# Substitutions in a minibinder against aspartate/glutamate leucyltransferase

A phenylalanine on a β-strand marked this site on the aspartate/glutamate leucyltransferase of Pseudomonas paraeruginosa: both the sheet and the helix of a 79-residue minibinder converged on it. All structures and outcomes described here were computed, and none has been tested experimentally.

Target sequence: MTELARLKFYATQPHPCSYLPEEQATTLFLDPSQPMDTQLYASLSEVGFRRSGDHLYRPHCQHCTACIAARIPVAGFSPNRQQRRILKRNAELQVIRKRPSFNEEYYDLYRRYIEQRHADGDMYPPSRDQFATFLVRDLPFCCFFEFRLHGRLLAIAVTDVLPNGLSAVYTFYDPDEEQRSLGRYAILWQIAETERLGLQAVYLGYWIKNCRKMNYKTQYRPIELFVNQRWVALT

Starting binder: MEEVEIEFRPRIEGGRLVVTATAEGLDKAEFNPDTNTLYIQANDNVFLYRFDPETLEPRLLEYKRNEELIRALHFGDDQ

This is the structural model for those sequences.
Amino acid sequence: MTELARLKFYATQPHPCSYLPEEQATTLFLDPSQPMDTQLYASLSEVGFRRSGDHLYRPHCQHCTACIAARIPVAGFSPNRQQRRILKRNAELQVIRKRPSFNEEYYDLYRRYIEQRHADGDMYPPSRDQFATFLVRDLPFCCFFEFRLHGRLLAIAVTDVLPNGLSAVYTFYDPDEEQRSLGRYAILWQIAETERLGLQAVYLGYWIKNCRKMNYKTQYRPIELFVNQRWVALT
Amino acid sequence: MEEVEIEFRPRIEGGRLVVTATAEGLDKAEFNPDTNTLYIQANDNVFLYRFDPETLEPRLLEYKRNEELIRALHFGDDQ
């Protein structure tokens, strides 16, 4: 607690918001020269910070409060009928924990995912340098969960394993396996893994009510939203 | 690539390094005495300098254009 009060944070200049076009955005981030240890990251995640590459950041907009940190408390989670169908459909997949690394199999999956599903996003066009710089981080808490069907790689969940839970940093999957709902399966799998590890929650990043790309997170119930410096449950 | 001229004023106050700076278009200059680093925003440029507490010399750790910093901070948000 005292150590958090001594940390240095910087803010970006105001700029047009990527999610709500009529809004101005400002981003608060931890001094990049500050070492990012596991406890520091876990503590900041409890107050709405998220990791991007080697940065810890949160929204800090002057007039907009639309970006709301979301997490799934695993103790109360119960899958609905559709989620149980997704779990059953993917039950045969092997999930393998790996240290982050670069290889062409991973990059080929990432490239196909971005090109087919996110061509309109900030990560397009994909590149090997982009993939390596932002996702392949050899940090003590970071891992790749590989989702494989009979050896074929279907999905990677880039995940930070923290004392307070799992942070779902980024998930990419085979766009030709749309019937499997691999994005949802990865989150459901991480919920189960968090519970198995005796940890409390899955951290999903930001929810934005009026942004279609960012409003899906409340489909998991219960969900907790960080509002007015408190985690507030929705059931 | 546009060069921004930055005038640094490093000094010792109460046994600790303190650095201030001036530059054309300066929006922010914030020093972190725990890491001896200076964060500078000037126009569309963002700099991070580390100062040697013995020589008082700066070393550039990171330079980004403002747009580049924003993209790096929000990488992967729209999954």

That residue was target Phe29. The binder's sheet also met target Tyr10, Asp31 and Ser33, while its helix led into a tail, residues 75 to 79, that ran among the target's aromatic side chains. Each mutant was made from and compared with the working design, the best so far.

## Thr37 to Tyr and Leu73 to Val

Binder Thr37, on strand 4, hydrogen-bonded to target Asp31 and Ser33, and Leu73, on the binder's helix, rested against target Thr27, Phe29 and His55. The double mutant was far inferior by the score and could not be placed reliably on the target. Tyrosine may have crowded a tight polar site, or valine may have fallen short of Phe29; their effects were not separated.

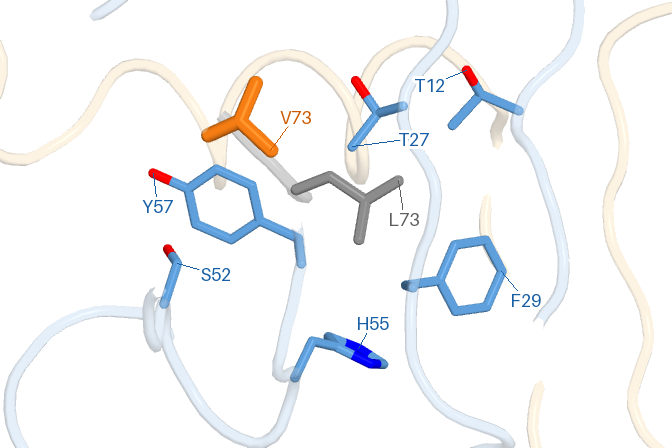
Binder Leu73 to Val, with the old side chain gray, the new one orange, and target residues including Thr27, Phe29 and His55 blue. These views use one predicted model apiece and draw its polar contacts as dashes; the discussion ignores those that don't recur across predictions.

## Arg50 to Asn and Gly76 to Met

The binder's Arg50, on strand 5, only grazed target Ser33, as its tail residue Gly76 did target Met123 and Tyr170. Together the substitutions were predicted to be neutral and were not kept. Asn50 found no lasting partner, while Met76 lay against target Ser52, Met123, Leu135, Val169 and Tyr170. Binder strand 3 lost contacts, which may have offset the added burial.

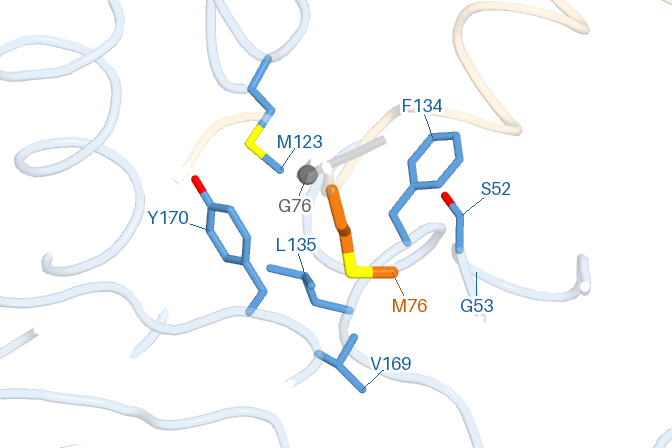
Binder Gly76 to Met, with target Ser52, Met123, Leu135, Val169 and Tyr170.

## Asp27 to Glu and Asp78 to Phe

Binder Asp27, on strand 3, hydrogen-bonded to target Gln13, and Asp78 in the tail brushed target residues including Tyr19, Lys213 and Met214. This mutant scored about level with the working design, which stayed in place. Glu27 preserved the hydrogen bond, and Phe78 settled against target Ser18, Tyr19, Lys213 and Met214. Again, gains at the tail came with losses around strand 3, and perhaps the two cancelled.

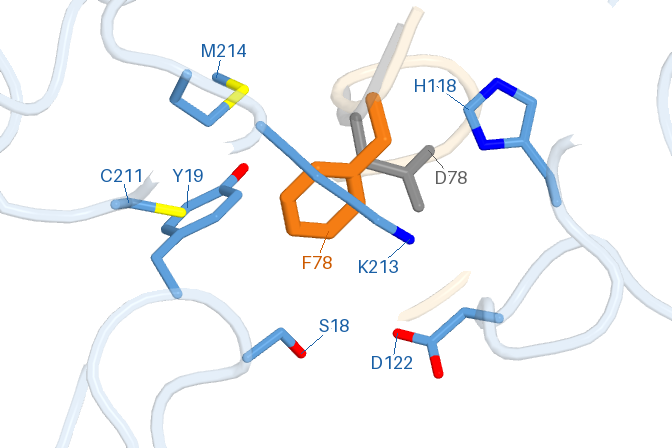
Binder Asp78 to Phe, with target Ser18, Tyr19, Lys213 and Met214.

## Gln41 to Lys

On strand 4, binder Gln41 hydrogen-bonded to the backbone of target Ala11 and touched target Gln13. Lysine was predicted to impair binding severely, and no dependable arrangement of the complex emerged. An amide can both donate and accept hydrogen bonds, whereas lysine only donates and is costly to bury, which may explain the result.

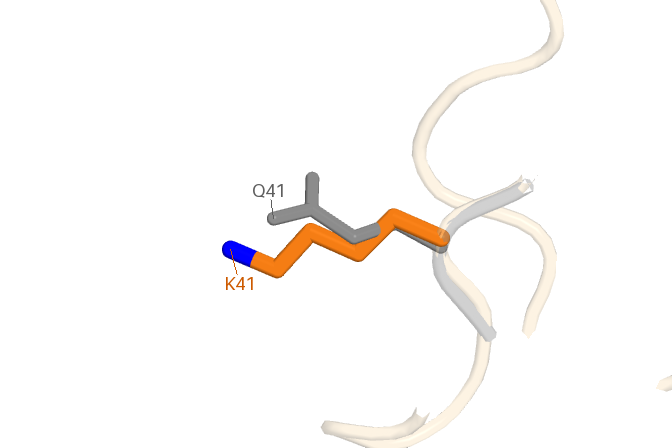
Binder Gln41 to Lys, with the old binder laid onto the new pose and no target residue near enough to draw.

## Asn32 to Asp

Binder Asn32, on strand 3, lay against target Lys8 and hydrogen-bonded to target Asp31. The substitution was computed to be strongly unfavorable, leaving the binder's position uncertain. Since the shape hardly changed, the likely cause was a negative charge brought up against the carboxylate of target Asp31, together with the loss of a donor.

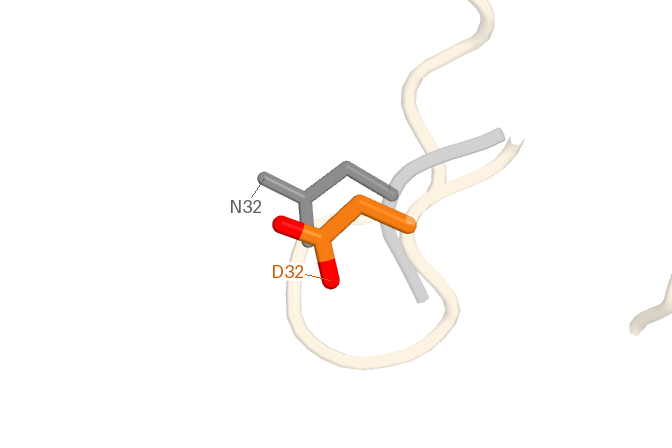
Binder Asn32 to Asp, with the old binder superposed on the new pose and no target residue within drawing range.

## Asp34 to Asn and Asn66 to Gln

Asp34, in a binder loop, formed a salt bridge with target Arg6, and Asn66, on the binder's helix, touched and hydrogen-bonded to target Gln13. The pair was predicted to be beneficial, and this mutant became the working design. Asn34 bonded to the backbone of target Arg6, while Gln66 still touched Gln13 without the hydrogen bond. Farther off, binder Gln79 gained bonds to target Tyr113 and Lys217. The binder may have seated better overall, but neither substitution could be credited alone.

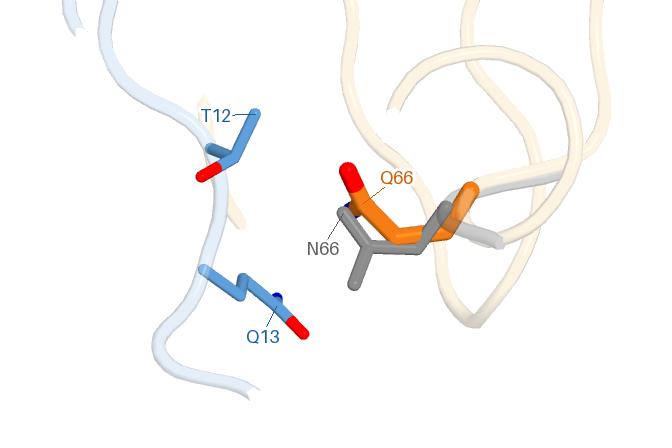
Binder Asn66 to Gln, with target Thr12 and Gln13.

## Asp77 to Phe

In the tail, binder Asp77 hydrogen-bonded to target Tyr57. Phenylalanine was predicted to improve binding and was carried forward. Its ring lay among target Tyr19, Tyr57, Pro59, Cys67, Tyr206 and Met214, and its backbone bonded to target Arg50. This largely aromatic and nonpolar pocket probably suited a ring better than a carboxylate that had to shed water.

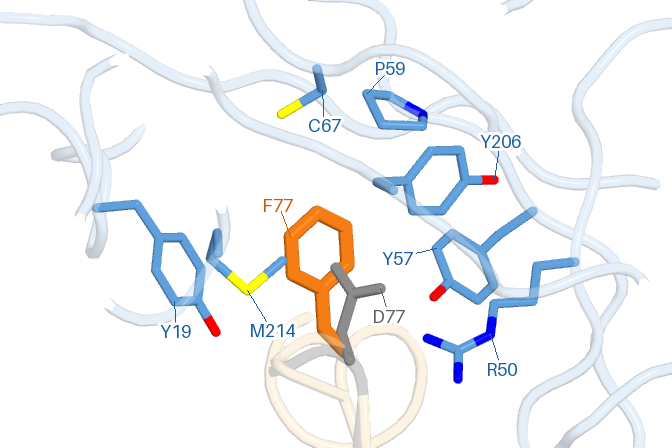
Binder Asp77 to Phe, with target Tyr19, Arg50, Tyr57, Pro59, Cys67, Tyr206 and Met214.

## Gln66 to Glu

Binder Gln66 leaned from the helix onto target Gln13. Glutamate was expected neither to help nor to hurt, and was not adopted. It added a hydrogen bond to the backbone of Gln13, but binder Asp27 lost its bond to the same residue, suggesting a reshuffle of polar contacts with little net gain.

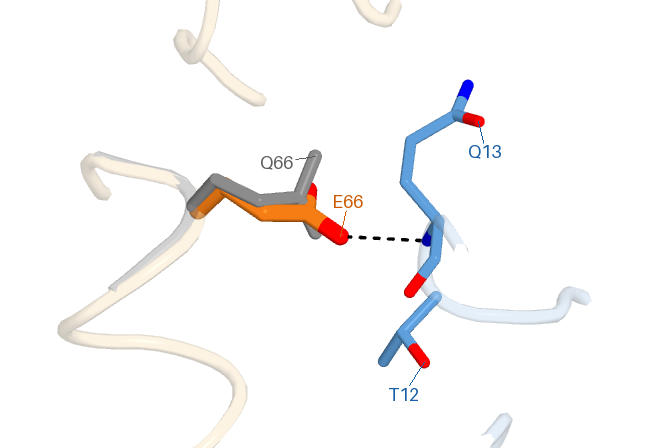
Binder Gln66 to Glu, with target Thr12 and Gln13.

## Glu30 to Ile

Binder Glu30, on strand 3, touched target Tyr10 and Lys8 and made a salt bridge with the latter. The substitution was computed to be neutral, so glutamate stayed. Ile30 kept only the contact with Tyr10. The salt bridge was apparently worth little, as is common where water competes for the charges.

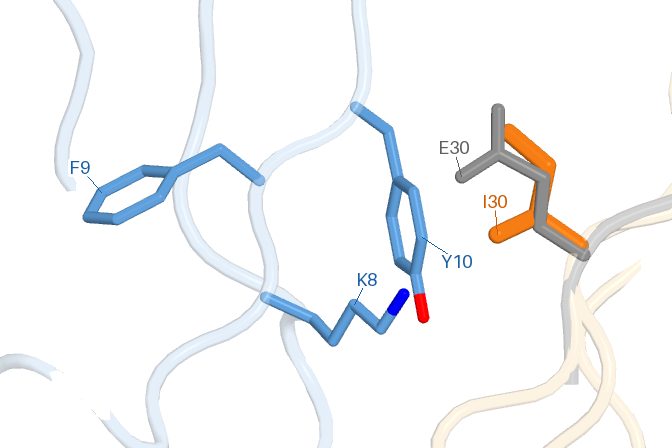
Binder Glu30 to Ile, with target Lys8, Phe9 and Tyr10.

## Arg71 to His and Phe77 to Ile

Arg71, on the binder's helix, had no consistent partner, whereas binder Phe77 filled the pocket lined by target Tyr57 and Tyr206. The mutant was inferior by the score. His71 reached target Phe134, but Ile77 contacted only target Tyr19. The vacated pocket was the likelier cause, although the histidine could have contributed.

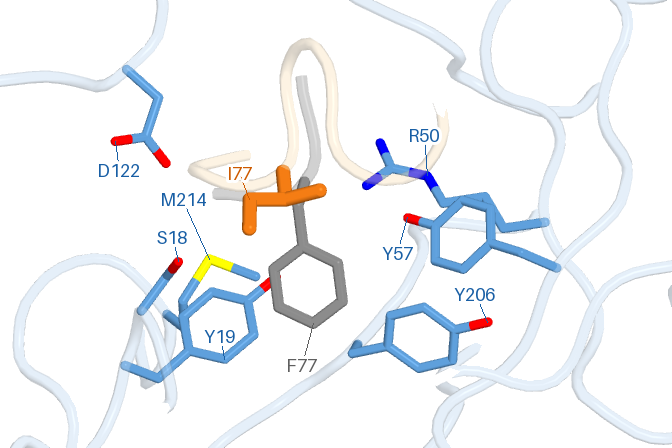
Binder Phe77 to Ile, with target Tyr19, Tyr57, Tyr206 and Met214.

## Phe31 to Tyr and Gln79 to Phe

Binder Phe31, on strand 3, scarcely reached target Lys8. The binder's terminal Gln79 lay against target Tyr170 and Thr171, hydrogen-bonding to target Tyr113 and the Thr171 backbone. The pair was predicted to be strongly deleterious. Tyr31 remained marginal, while Phe79 gained contacts with target Ala168 and Ile187 but lost the side-chain hydrogen bonds. Polar groups on the target may have been left unsatisfied, though an effect of Tyr31 on the binder's fold could not be excluded.

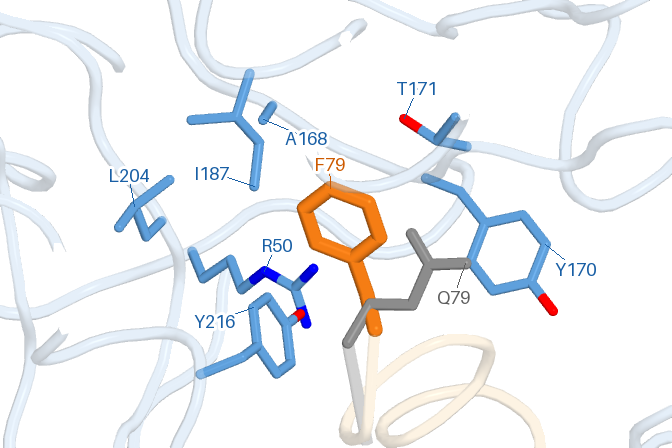
Binder Gln79 to Phe, with target Ala168, Tyr170, Thr171 and Ile187.

## Tyr39 to Phe and Gln66 to Glu

Binder Tyr39, on strand 4, sat against target Tyr10 and Phe29, and binder Gln66 against target Gln13. The score hardly moved, and neither substitution was kept. Phe39 held both aromatic contacts, and Glu66 again bonded to the Gln13 backbone while some bonds elsewhere lapsed. Both replacements largely preserved shape, which probably accounted for the even result.

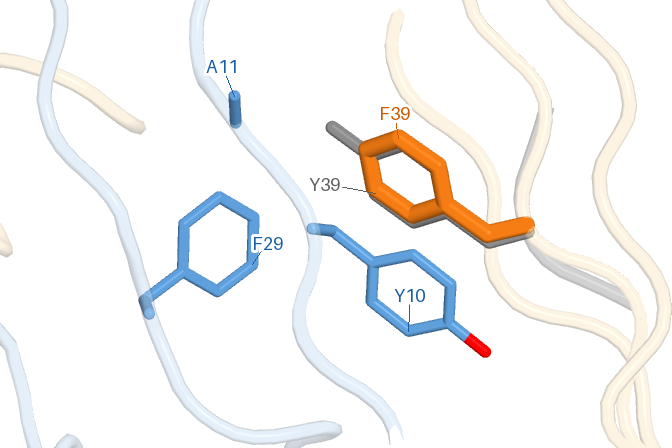
Binder Tyr39 to Phe, with target Tyr10, Ala11 and Phe29.

## Asp27 to Thr and Phe77 to Ile

Binder Asp27 hydrogen-bonded to target Gln13, and binder Phe77 occupied its tyrosine-lined pocket. This combination was expected to hurt. Thr27 only skimmed Gln13, and Ile77 again held on to target Tyr19 alone. Isoleucine was never tried singly, but two setbacks with different companions suggested that a short, branched side chain could not stand in for the ring.

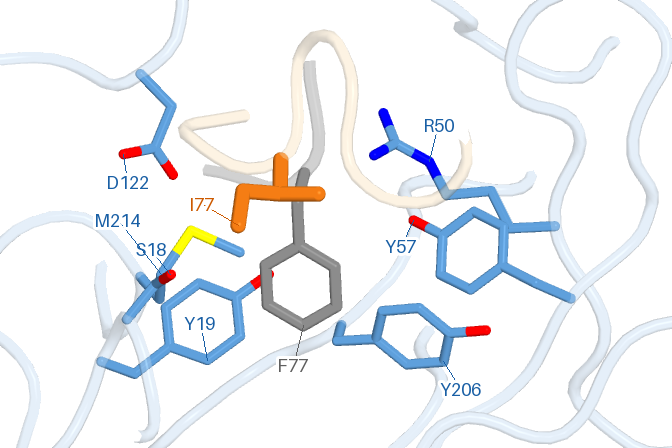
Binder Phe77 to Ile, with target Ser18, Tyr19, Arg50, Tyr57 and Tyr206.

## Phe75 to Glu

At the start of the tail, binder Phe75 nestled among target Met123, Gln130, Phe134 and Leu135. Glutamate was computed to be unfavorable. It still touched Met123 and Phe134 and made a backbone bond to target Ser52, but lost Gln130 and Leu135. A charge on this mostly hydrophobic patch probably paid for dehydration with little in return.

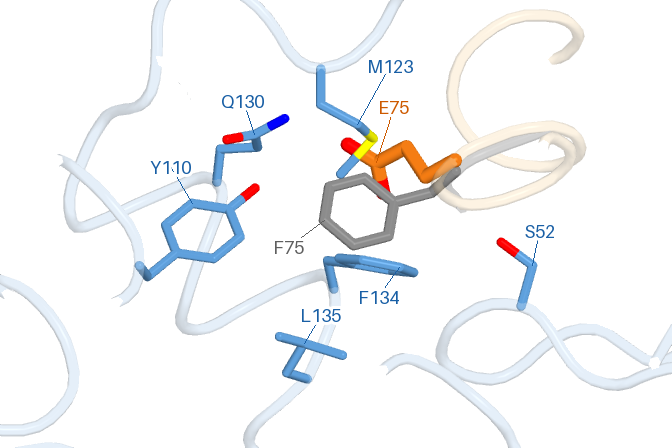
Binder Phe75 to Glu, with target Ser52, Met123, Gln130, Phe134 and Leu135.

## Tyr39 to Phe

Binder Tyr39, whose ring met target Tyr10 and Phe29, was now changed on its own. The substitution was predicted to be neutral, and tyrosine remained. Phenylalanine kept the same neighbors, implying that the hydroxyl contributed little.

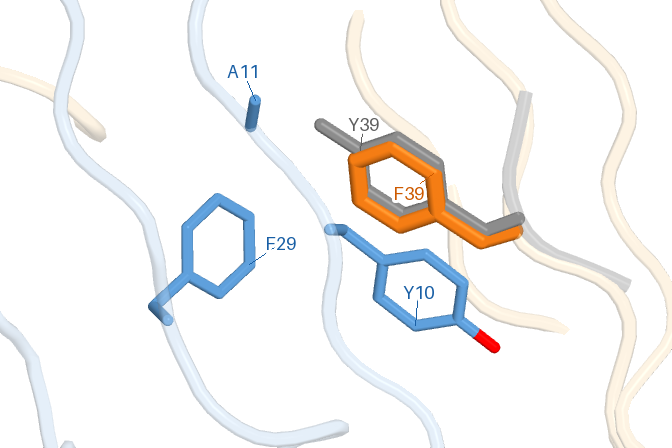
Binder Tyr39 to Phe, beside target Tyr10, Ala11 and Phe29.

## Thr37 to Ser

From strand 4, binder Thr37 hydrogen-bonded to target Asp31 and Ser33. The serine mutant was superior by the score and became the working design. Both bonds survived, and binder Leu48 gained a contact with target Ser33. Removing the methyl group may have let the sheet sit closer to this target loop, consistent with the possible crowding by tyrosine earlier.

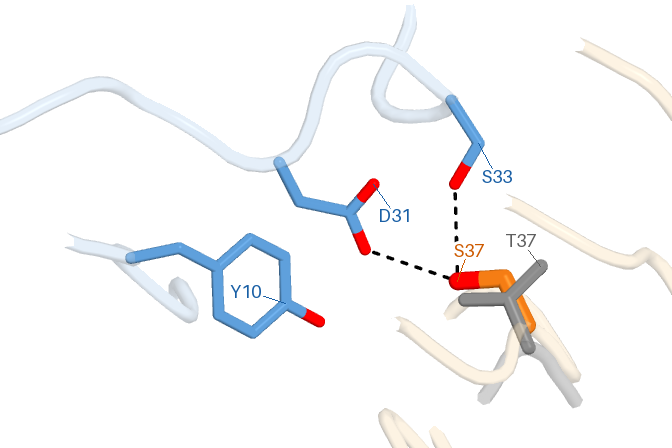
Binder Thr37 to Ser, with target Tyr10, Asp31 and Ser33.

## Gln79 to Val

The side chain of binder Gln79 bonded to target Tyr113 and Thr171, and its backbone to target Tyr216 and Lys217. Valine was predicted to impair binding. It touched target Ala168 and kept only the bond to Tyr216, while binder Phe77 lost part of its pocket. As with phenylalanine here, the missing amide offered a plausible explanation.

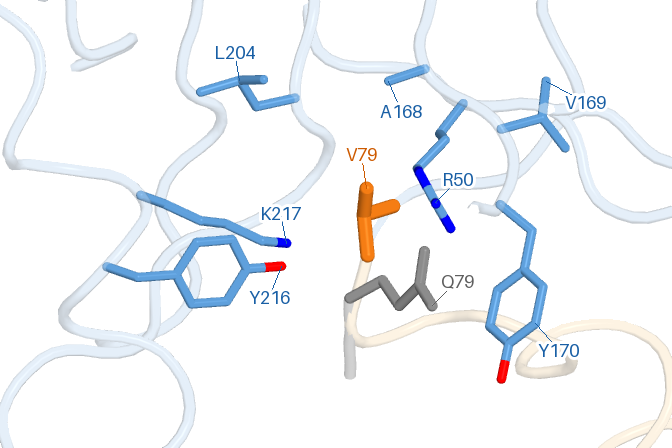
Binder Gln79 to Val, with target Ala168, Tyr170, Tyr216 and Lys217.

## Gly76 to Tyr and Asp78 to Trp

In the tail, binder Gly76 made a backbone bond to target Arg50, and binder Asp78 touched target Tyr19. The mutant was computed to be highly unfavorable. Tyr76 nevertheless spread across target residues including Phe134, Leu135 and Val169, and Trp78 reached target Cys211, Lys213 and Met214. Between them, binder Phe77 lost target Arg50 and Met214. Two bulky rings may have strained the tail, but the contacts alone did not explain so large a drop.

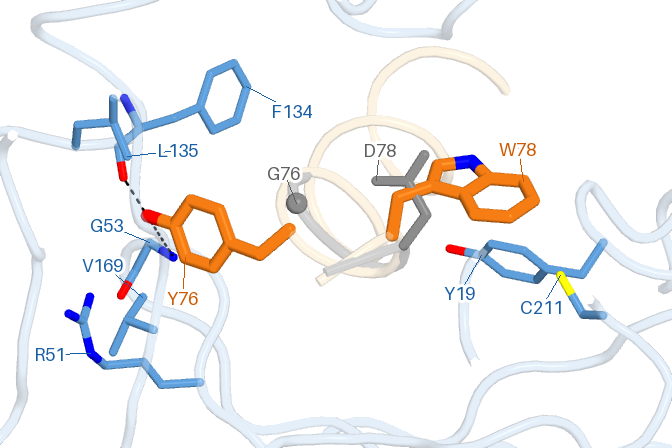
Binder Gly76 to Tyr and Asp78 to Trp, with target Tyr19, Phe134, Leu135, Val169 and Cys211.

## Asp34 to Asn, Thr37 to Ser, Asn66 to Gln and Asp77 to Phe together

The best design carried these four substitutions. It was far superior to the start by the score, and its interface was predicted with confidence.

Final binder: MEEVEIEFRPRIEGGRLVVTATAEGLDKAEFNPNTNSLYIQANDNVFLYRFDPETLEPRLLEYKRQEELIRALHFGFDQ

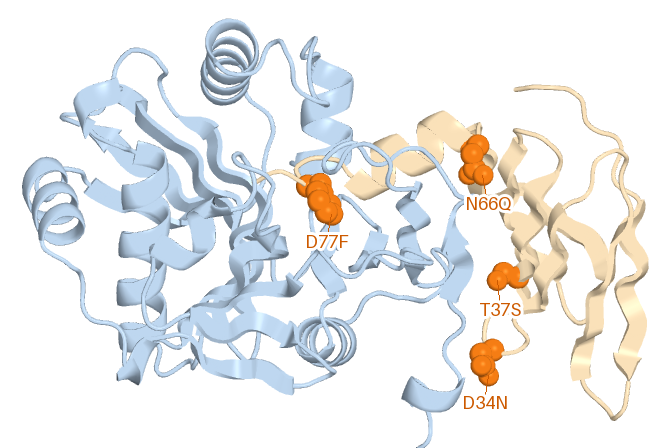
The final complex, with the target pale blue, the binder pale orange, and side chains that differ from the start as orange spheres.

In the binder's tail, the predictions favored an aromatic ring at 77 for the pocket around target Tyr57 and Tyr206, a hydrophobic ring at 75 against target Phe134 and Leu135, and glutamine at 79 to bond with target Tyr113 and Thr171. On the sheet, they favored a small hydroxyl side chain at 37 and a neutral amide at 32, both facing target Asp31, with either tyrosine or phenylalanine at 39. Binder Asn34 and Gln66 were favored as a pair. Binder Leu69 and Leu73 still covered target Phe29, though neither was tested alone.

The predictions argued against an acid at binder position 32 or 75 and a lysine at 41, and against valine at 79. With less certainty, since each came with another substitution, they disfavored tyrosine at 37, valine at 73, isoleucine at 77 and phenylalanine at 79. Bulk at 76 and 78 added contacts without any predicted benefit, so the favored tail kept its rings at 75 and 77 and left the neighboring side chains small or polar.